# Shaping a minibinder for a Synechococcus DUF2283 protein

The target is a DUF2283 domain-containing protein from an unclassified Synechococcus, possibly a single domain of it.

Target sequence: MRPFIEFDPDVDAGYIRLTTAQVQSSEEIAPGVVLDFDKENQLVGVEVLSVHRQMDSDIKMLPQEIQDYIVLLRNSVLQEQLLS

Starting minibinder: MSAEEKAEEMLKEIAGEGDPEFVEDALALLMFGRKRVAREKDPEERQRLVETFKDKLARRIERYLEKSGSDFLKDPKKRRELLRYFVEVLLAQ

In silico complex, binder last:
């Protein structure tokens, strides 16, 4: 029900998982931002590469829902760094 | 040489010394995919994830080669060899 956020600091990549549905197709809508869709074209998750390298990059051209997920990932990564 | 080392070698052959970010990003996607595949316990979902990441990697590489004008992946043997290494890495524990 709520997004599940994963981040791998060794490869600087993250994933926001929205459902448990099977991924049927994927589309890279911006450099390092990949959308996964199920067979009904519903969003399953959002993959973000180069999270730290692109932490401040402009995402305003992306759909609002995707912007919100990327912000969630960025905030989760920053919080983990402050606690370490 | 491991499949990961062979994949990296082929990616460096594609990019040469001038585009280390391409190699770095492709390897990051491959290794991230390996971890996601390893966590999936359902064999059908694991295979689907392997195909998903294989396709993501192939599309990223094809986009790079189109910009650079290289015909590296137009050789069917080289394409199959690289994709085989990707699959081996994705299925590694």
């Amino acid at each position: 029900m709520r997004p599940f956020i994963e981040f791998d600091p060794d490869v600087d990549a993250g994933y926001i998982r929205l459902t448990t549905a099977q991924v049927q197709s994927s589309e890279e809508i911006a450099p390092g931002v990949v959308l996964d869709f199920d067979k009904e074209n519903q969003l399953v998750g959002v993959e973000v590469l180069s999270v730290h390298r692109q932490m401040d990059s402009d995402i305003k051209m992306l759909p609002q829902e995707i912007q919100d997920y990327i912000v969630l990932l960025r905030n989760s990564v920053l919080q983990e760094q402050l606690l370490s | 040489m491991s499949a990961e080392e062979k994949a990296e070698e082929m990616l460096k052959e594609i990019a040469g010394e001038g585009d280390p970010e391409f190699v770095e990003d492709a390897l990051a996607l491959l290794m991230f995919g390996r971890k996601r595949v390893a966590r999936e316990k359902d064999p059908e979902e694991r295979q689907r994830l392997v195909e998903t990441f294989k396709d993501k990697l192939a599309r990223r590489i094809e986009r790079y080669l189109e910009k650079s004008g290289s015909d590296f992946l137009k050789d069917p043997k080289k394409r199959r060899e690289l994709l085989r290494y990707f699959v081996e890495v994705l299925l590694a524990q």

All structures and binding effects described here, however plausible, are computed predictions rather than measurements.

## 1. What do E21Q, R39N and E45L do to the starting binder?

The variant ranks about the same, so the starting design remains the parent sequence. The mutations remove charges from the binder's second and third helices. Neither design settles reliably on the target, leaving no contacts to compare.

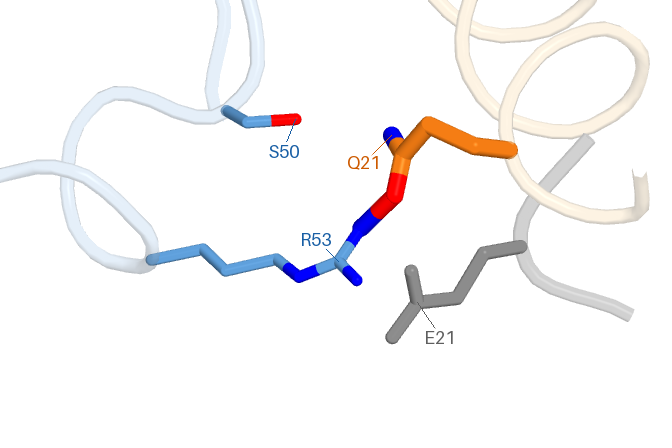
E21Q near target Ser50 and Arg53, with the old side chain gray, the new one orange and target residues blue. In every panel, a dashed line is a polar contact in that particular model; the description keeps to bonds found in a majority of the models.

## 2. How does the binder fare with F32I and R39F?

It ranks worse, and both mutations are dropped. The second helix trades an aromatic ring for a branched side chain at position 32, and a positive charge for a ring at 39. Its placement stays uncertain, so contacts cannot explain the decline.

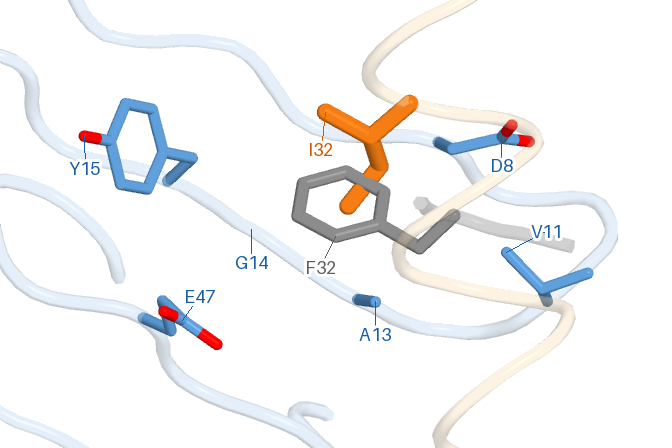
F32I with target Asp8, Val11, Ala13, Gly14, Tyr15 and Glu47.

## 3. What happens with F32Y and R36M?

This pair ranks worse and is set aside. It adds a hydroxyl to the binder's Phe32 and removes the charge one helical turn away, again without a dependable binding mode to interpret.

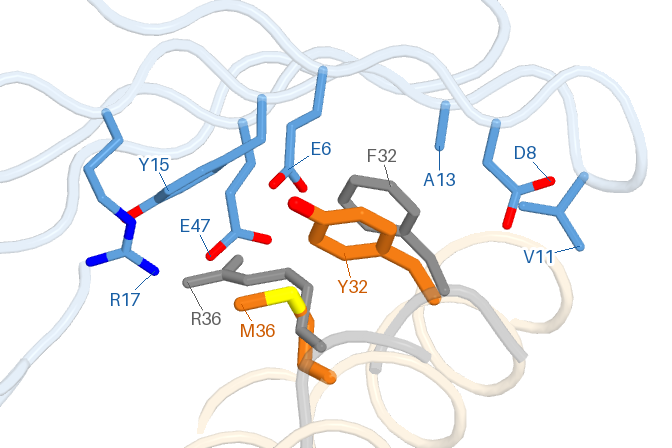
F32Y and R36M with target Glu6, Asp8, Tyr15, Arg17 and Glu47.

## 4. What is the effect of A28V, E45Y and R48W?

The variant ranks worse, leaving the parent sequence unchanged. Binder position 28 grows slightly, and aromatic rings replace charges in the third helix. The added hydrophobic bulk yields no well-defined complex.

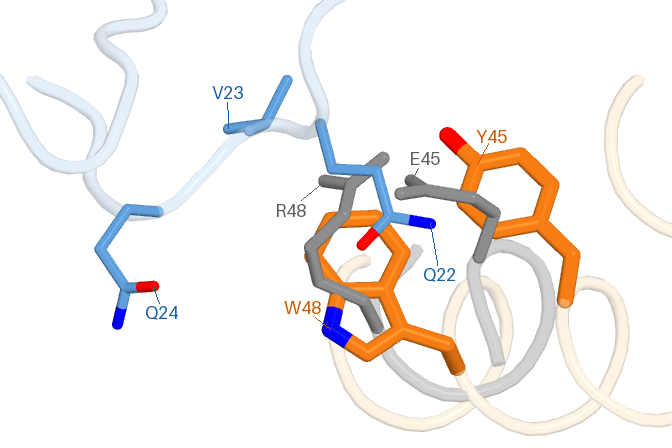
R48W and E45Y near target Gln22, Val23 and Gln24.

## 5. Where do A28S, R48A and R60Q leave the design?

It ranks worse, and none is kept. Binder position 28 turns polar while the third helix loses two arginines. With docking still unresolved, the cause is unclear.

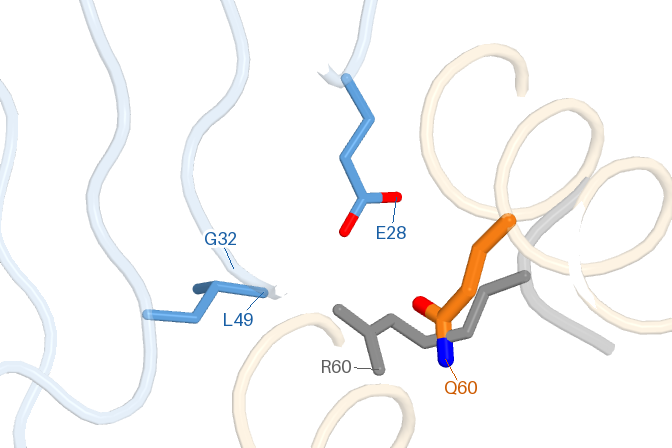
R60Q near target Glu28, Gly32 and Leu49.

## 6. What comes of D25L and M31L?

The variant ranks better and becomes the parent sequence. A credible complex now appears, with the second helix resting Leu25 against target Pro31 and Gly32, and Leu31 against target Val11.

Leucine plausibly suits the nonpolar loop at Pro31 better than aspartate, whose charge is costly to shield from water. M31L is the milder substitution, but the two share the credit.

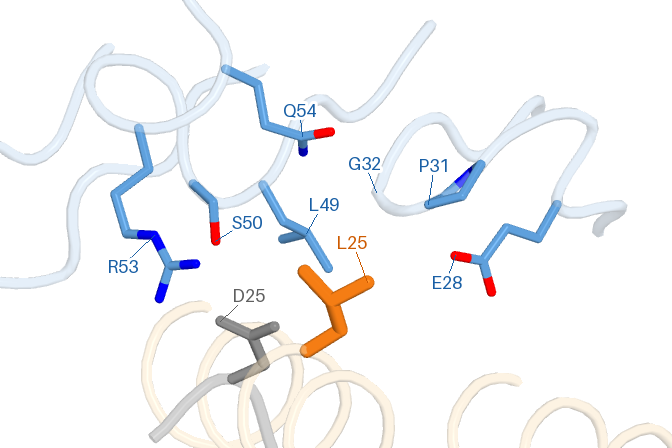
D25L with target Pro31, Gly32, Leu49 and Arg53.

## 7. How do L25D, A28I and L31Y compare with the parent sequence?

They rank far worse and are discarded. In the parent sequence, binder Leu25 meets target Pro31 and Gly32, Ala28 meets target Leu49, and Leu31 meets target Val11. The variant has no reliable placement at all. Restoring the charge at 25 may be responsible, as may crowding by the larger residues at 28 and 31.

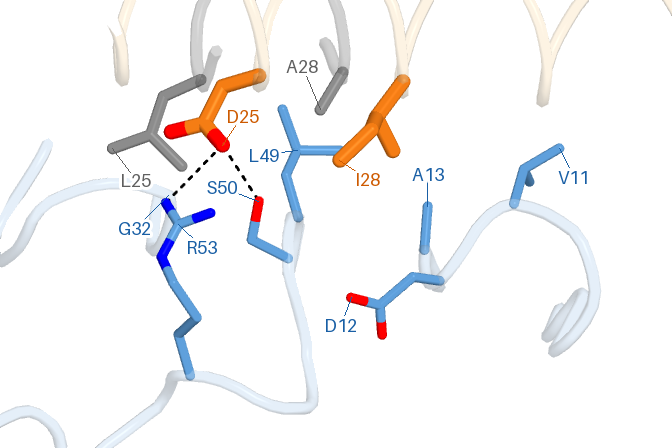
L25D and A28I with target Val11, Gly32, Leu49 and Arg53.

## 8. What do R48N and E51R change?

The variant ranks far better, and both mutations are carried forward. In the binder's third helix, Asn48 keeps the contact Arg48 had with target Gln22 and adds a hydrogen bond to the backbone of target Val23. Arg51 bonds to that same backbone, whereas Glu51 had no lasting partner.

Both new side chains can donate hydrogen bonds, and they probably anchor the helix on this loop. Their separate contributions are unknown.

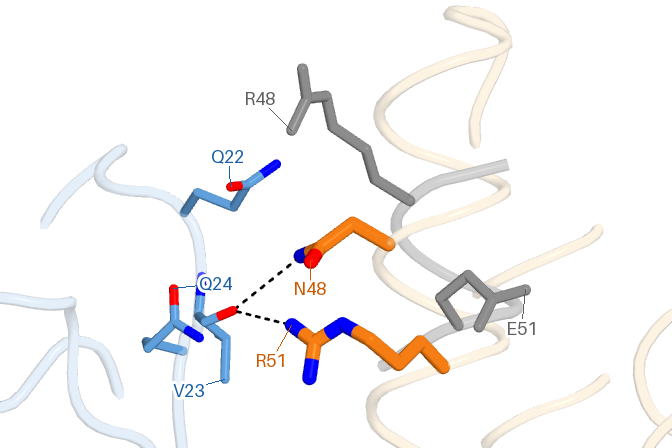
R48N and E51R with target Gln22, Val23 and Gln24.

## 9. How does the design respond to F32Y and K56L?

It ranks far worse, so neither is retained. In the parent sequence, binder Phe32 lies against target Asp8, Ala13, Gly14, Tyr15 and Glu47. Binder Lys56 touches target Ser26 and Val34 and forms salt bridges with target Asp36 and Glu47.

The variant no longer docks convincingly. Leucine cannot pair with those acids, and tyrosine's hydroxyl may fit poorly, so either mutation could be the cause.

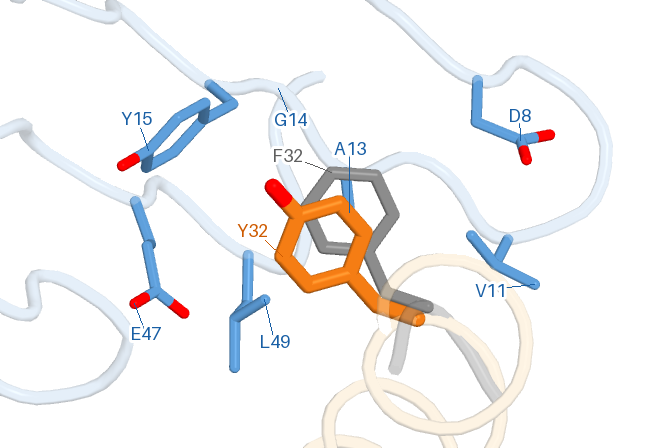
F32Y with target Asp8, Ala13, Gly14, Tyr15 and Glu47.

## 10. What follows from Q47E, F53Y and E88M?

This variant ranks better and takes over as the parent sequence. Binder Phe53, in the third helix, already leans on target Glu47. Tyr53 preserves that contact and adds a hydrogen bond to the acid.

That bond is the likeliest explanation, since binder positions 47 and 88 have no persistent target contact before or after. Indirect effects from those two cannot be excluded.

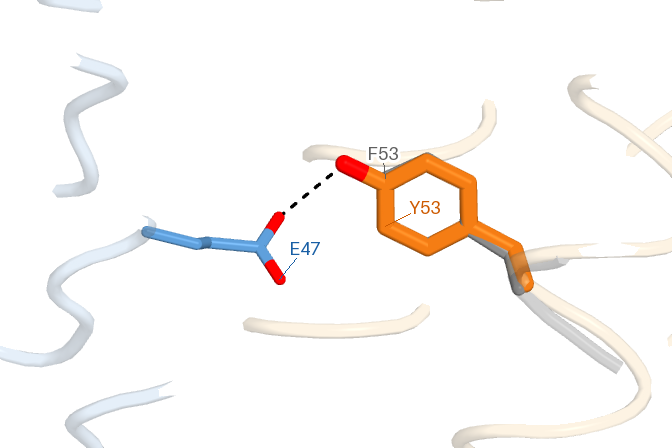
F53Y with target Glu47.

## 11. What do E24D and A28R do?

The pair ranks worse and is not adopted. Binder Glu24 had hydrogen-bonded to target Ser50 and formed a salt bridge with target Arg53, but the shorter Asp24 holds neither. Arg28 keeps alanine's contact with target Leu49, reaches target Val11 and bonds to the backbone of both.

Elsewhere, binder Leu25 and Arg36 pick up contacts with target Leu49 and Glu6 respectively, while binder Glu21 loses target Arg53 and binder Lys35 loses target Val11. The long arginine may be shifting the helix, at a cost its new bonds do not repay.

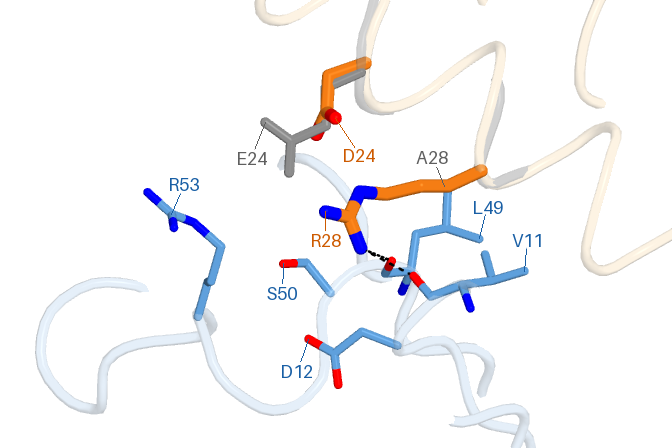
A28R and E24D with target Val11, Asp12, Leu49, Ser50 and Arg53.

## 12. How do E21R and K35I fare?

They rank worse, and the parent sequence stands. Binder Glu21's salt bridge with target Arg53 gives way to two positive charges close together. Binder Lys35 had paired with target Asp8 and Asp10 and touched target Val11, whereas Ile35 only contacts Asp8. Both mutations remove complementary charges, which probably explains the decline.

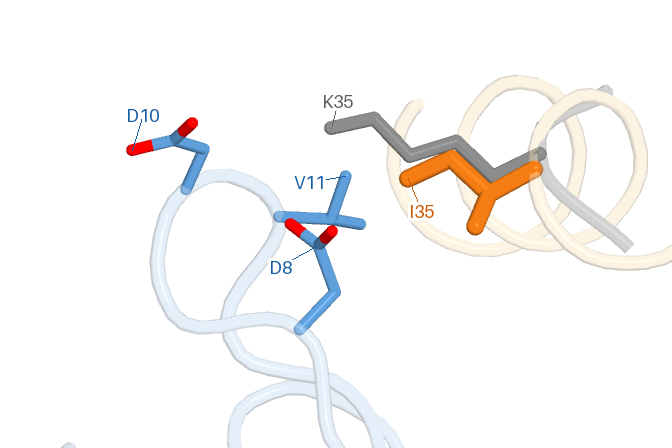
K35I with target Asp8, Asp10 and Val11.

## 13. What happens when E24D is paired with T52V?

The ranking is essentially unchanged, and the parent sequence stays. Binder Asp24 keeps the salt bridge to target Arg53 but loses the hydrogen bond to target Ser50, and binder Glu21 also lets go of Arg53.

In the third helix, Thr52 only grazed target Val23 and Ser26, while Val52 sits against Val23. Binder Glu45 gains a hydrogen bond to target Gln22. Gains and losses may cancel, or both may be minor.

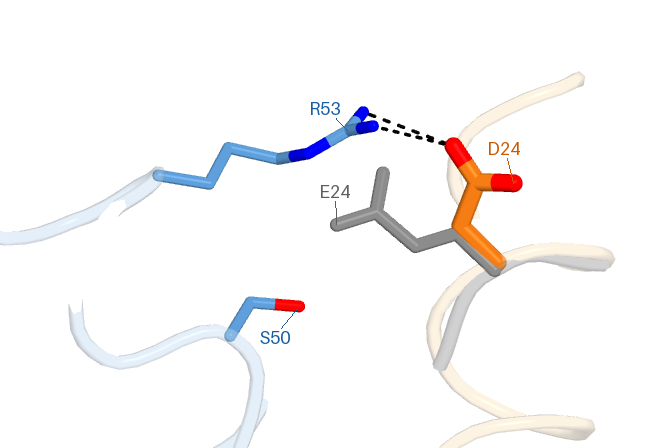
E24D with target Ser50 and Arg53.

## 14. What is the result of L25S and L31A?

The variant ranks far worse and is dropped. Binder Ser25 gives up target Pro31 and Gly32 and merely brushes target Leu49, although Ala31 still reaches target Val11. Binder Glu21 loses its bridge to target Arg53, and binder Glu24 loses its bond to target Ser50 and its packing against Arg53.

Leu25 may therefore help seat this whole end of the helix, though shrinking position 31 could contribute too.

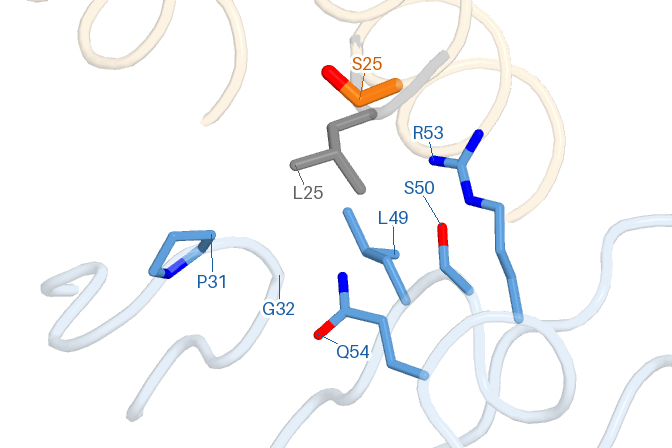
L25S with target Pro31, Gly32, Leu49, Ser50 and Arg53.

## 15. How does the binder respond to E21D, L25E and F32Y?

It ranks far worse, and none is carried forward. Binder Asp21 maintains the bridge to target Arg53. Glu25 leaves target Pro31 and Gly32 for bonds with target Arg53 and Gln54, but lands near the like charge of target Glu28. Tyr32 bonds to target Glu6 and touches target Val11 while losing target Gly14.

Binder Glu45 also gains a bond to target Gln22, and binder Glu24 loses its bond to target Ser50. The new polar contacts apparently cannot offset the repulsion and altered packing.

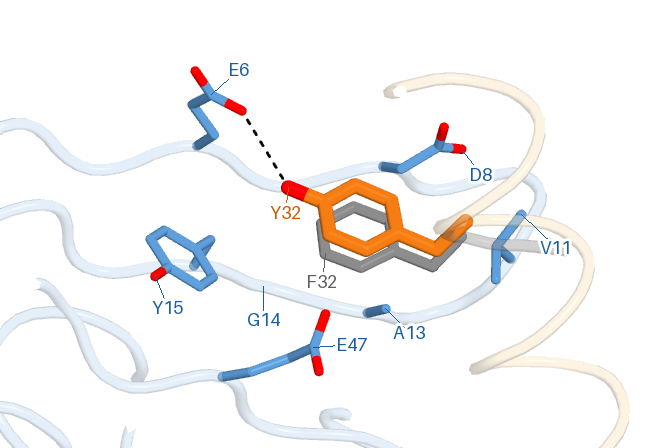
F32Y with target Glu6, Asp8, Val11, Ala13, Gly14, Tyr15 and Glu47.

## 16. What do E24D and K35I do together?

The combination ranks worse and is not kept. Binder Asp24 retains only the salt bridge to target Arg53, which binder Glu21 again loses. Ile35 touches target Asp8 but gives up lysine's salt bridges and its contact with target Val11.

Since E24D was tolerated alongside T52V and both K35I variants rank worse, losing the lysine is the likelier cause.

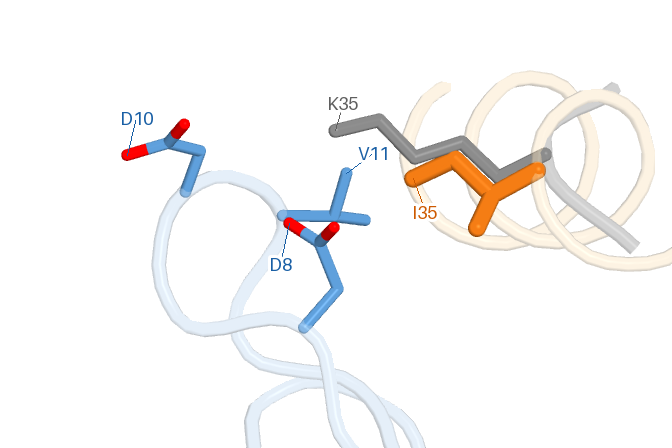
K35I with target Asp8, Asp10 and Val11.

## Which design ranks best, and what does this target want?

Variant 10 is the best overall, ranking far better than the start with a confidently predicted interface. It carries D25L, M31L, Q47E, R48N, E51R, F53Y and E88M.

Final sequence: MSAEEKAEEMLKEIAGEGDPEFVELALALLLFGRKRVAREKDPEERENLVRTYKDKLARRIERYLEKSGSDFLKDPKKRRELLRYFVMVLLAQ

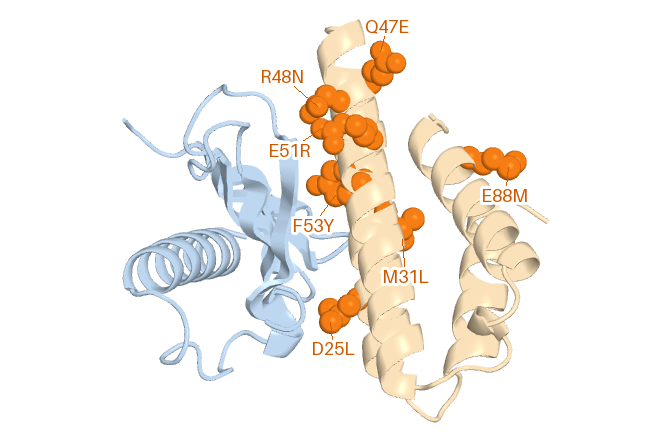
The whole final complex, with the target pale blue, the binder pale orange and side chains that differ from the start as orange spheres.

The predictions favor a nonpolar face on the binder's second helix: Leu25 against target Pro31 and Gly32, a small Ala28 and Leu29 against target Leu49, Leu31 against target Val11, and Phe32 over target Ala13 to Tyr15. Complementary charges flank this face. Binder Glu21 and Glu24 meet target Arg53, binder Lys35 meets target Asp8 and Asp10, and binder Arg36 and Arg39 meet target Glu6.

On the third helix, they favor hydrogen-bonding side chains, with Asn48 and Arg51 at the target's Val23 backbone and Tyr53 at target Glu47. Positive residues complete the modelled interface: binder Lys56 pairs with target Asp36 and Glu47, while binder Arg60 and Arg63 engage target Glu28.

The predictions argue against a polar or acidic residue at binder position 25, added bulk at 28, replacing Phe32, a positive charge at 21, and hydrophobic substitutes for Lys35 or Lys56. Each was tested alongside other mutations, so these warnings are inferences, best supported at positions 25, 32 and 35, where the pattern recurs.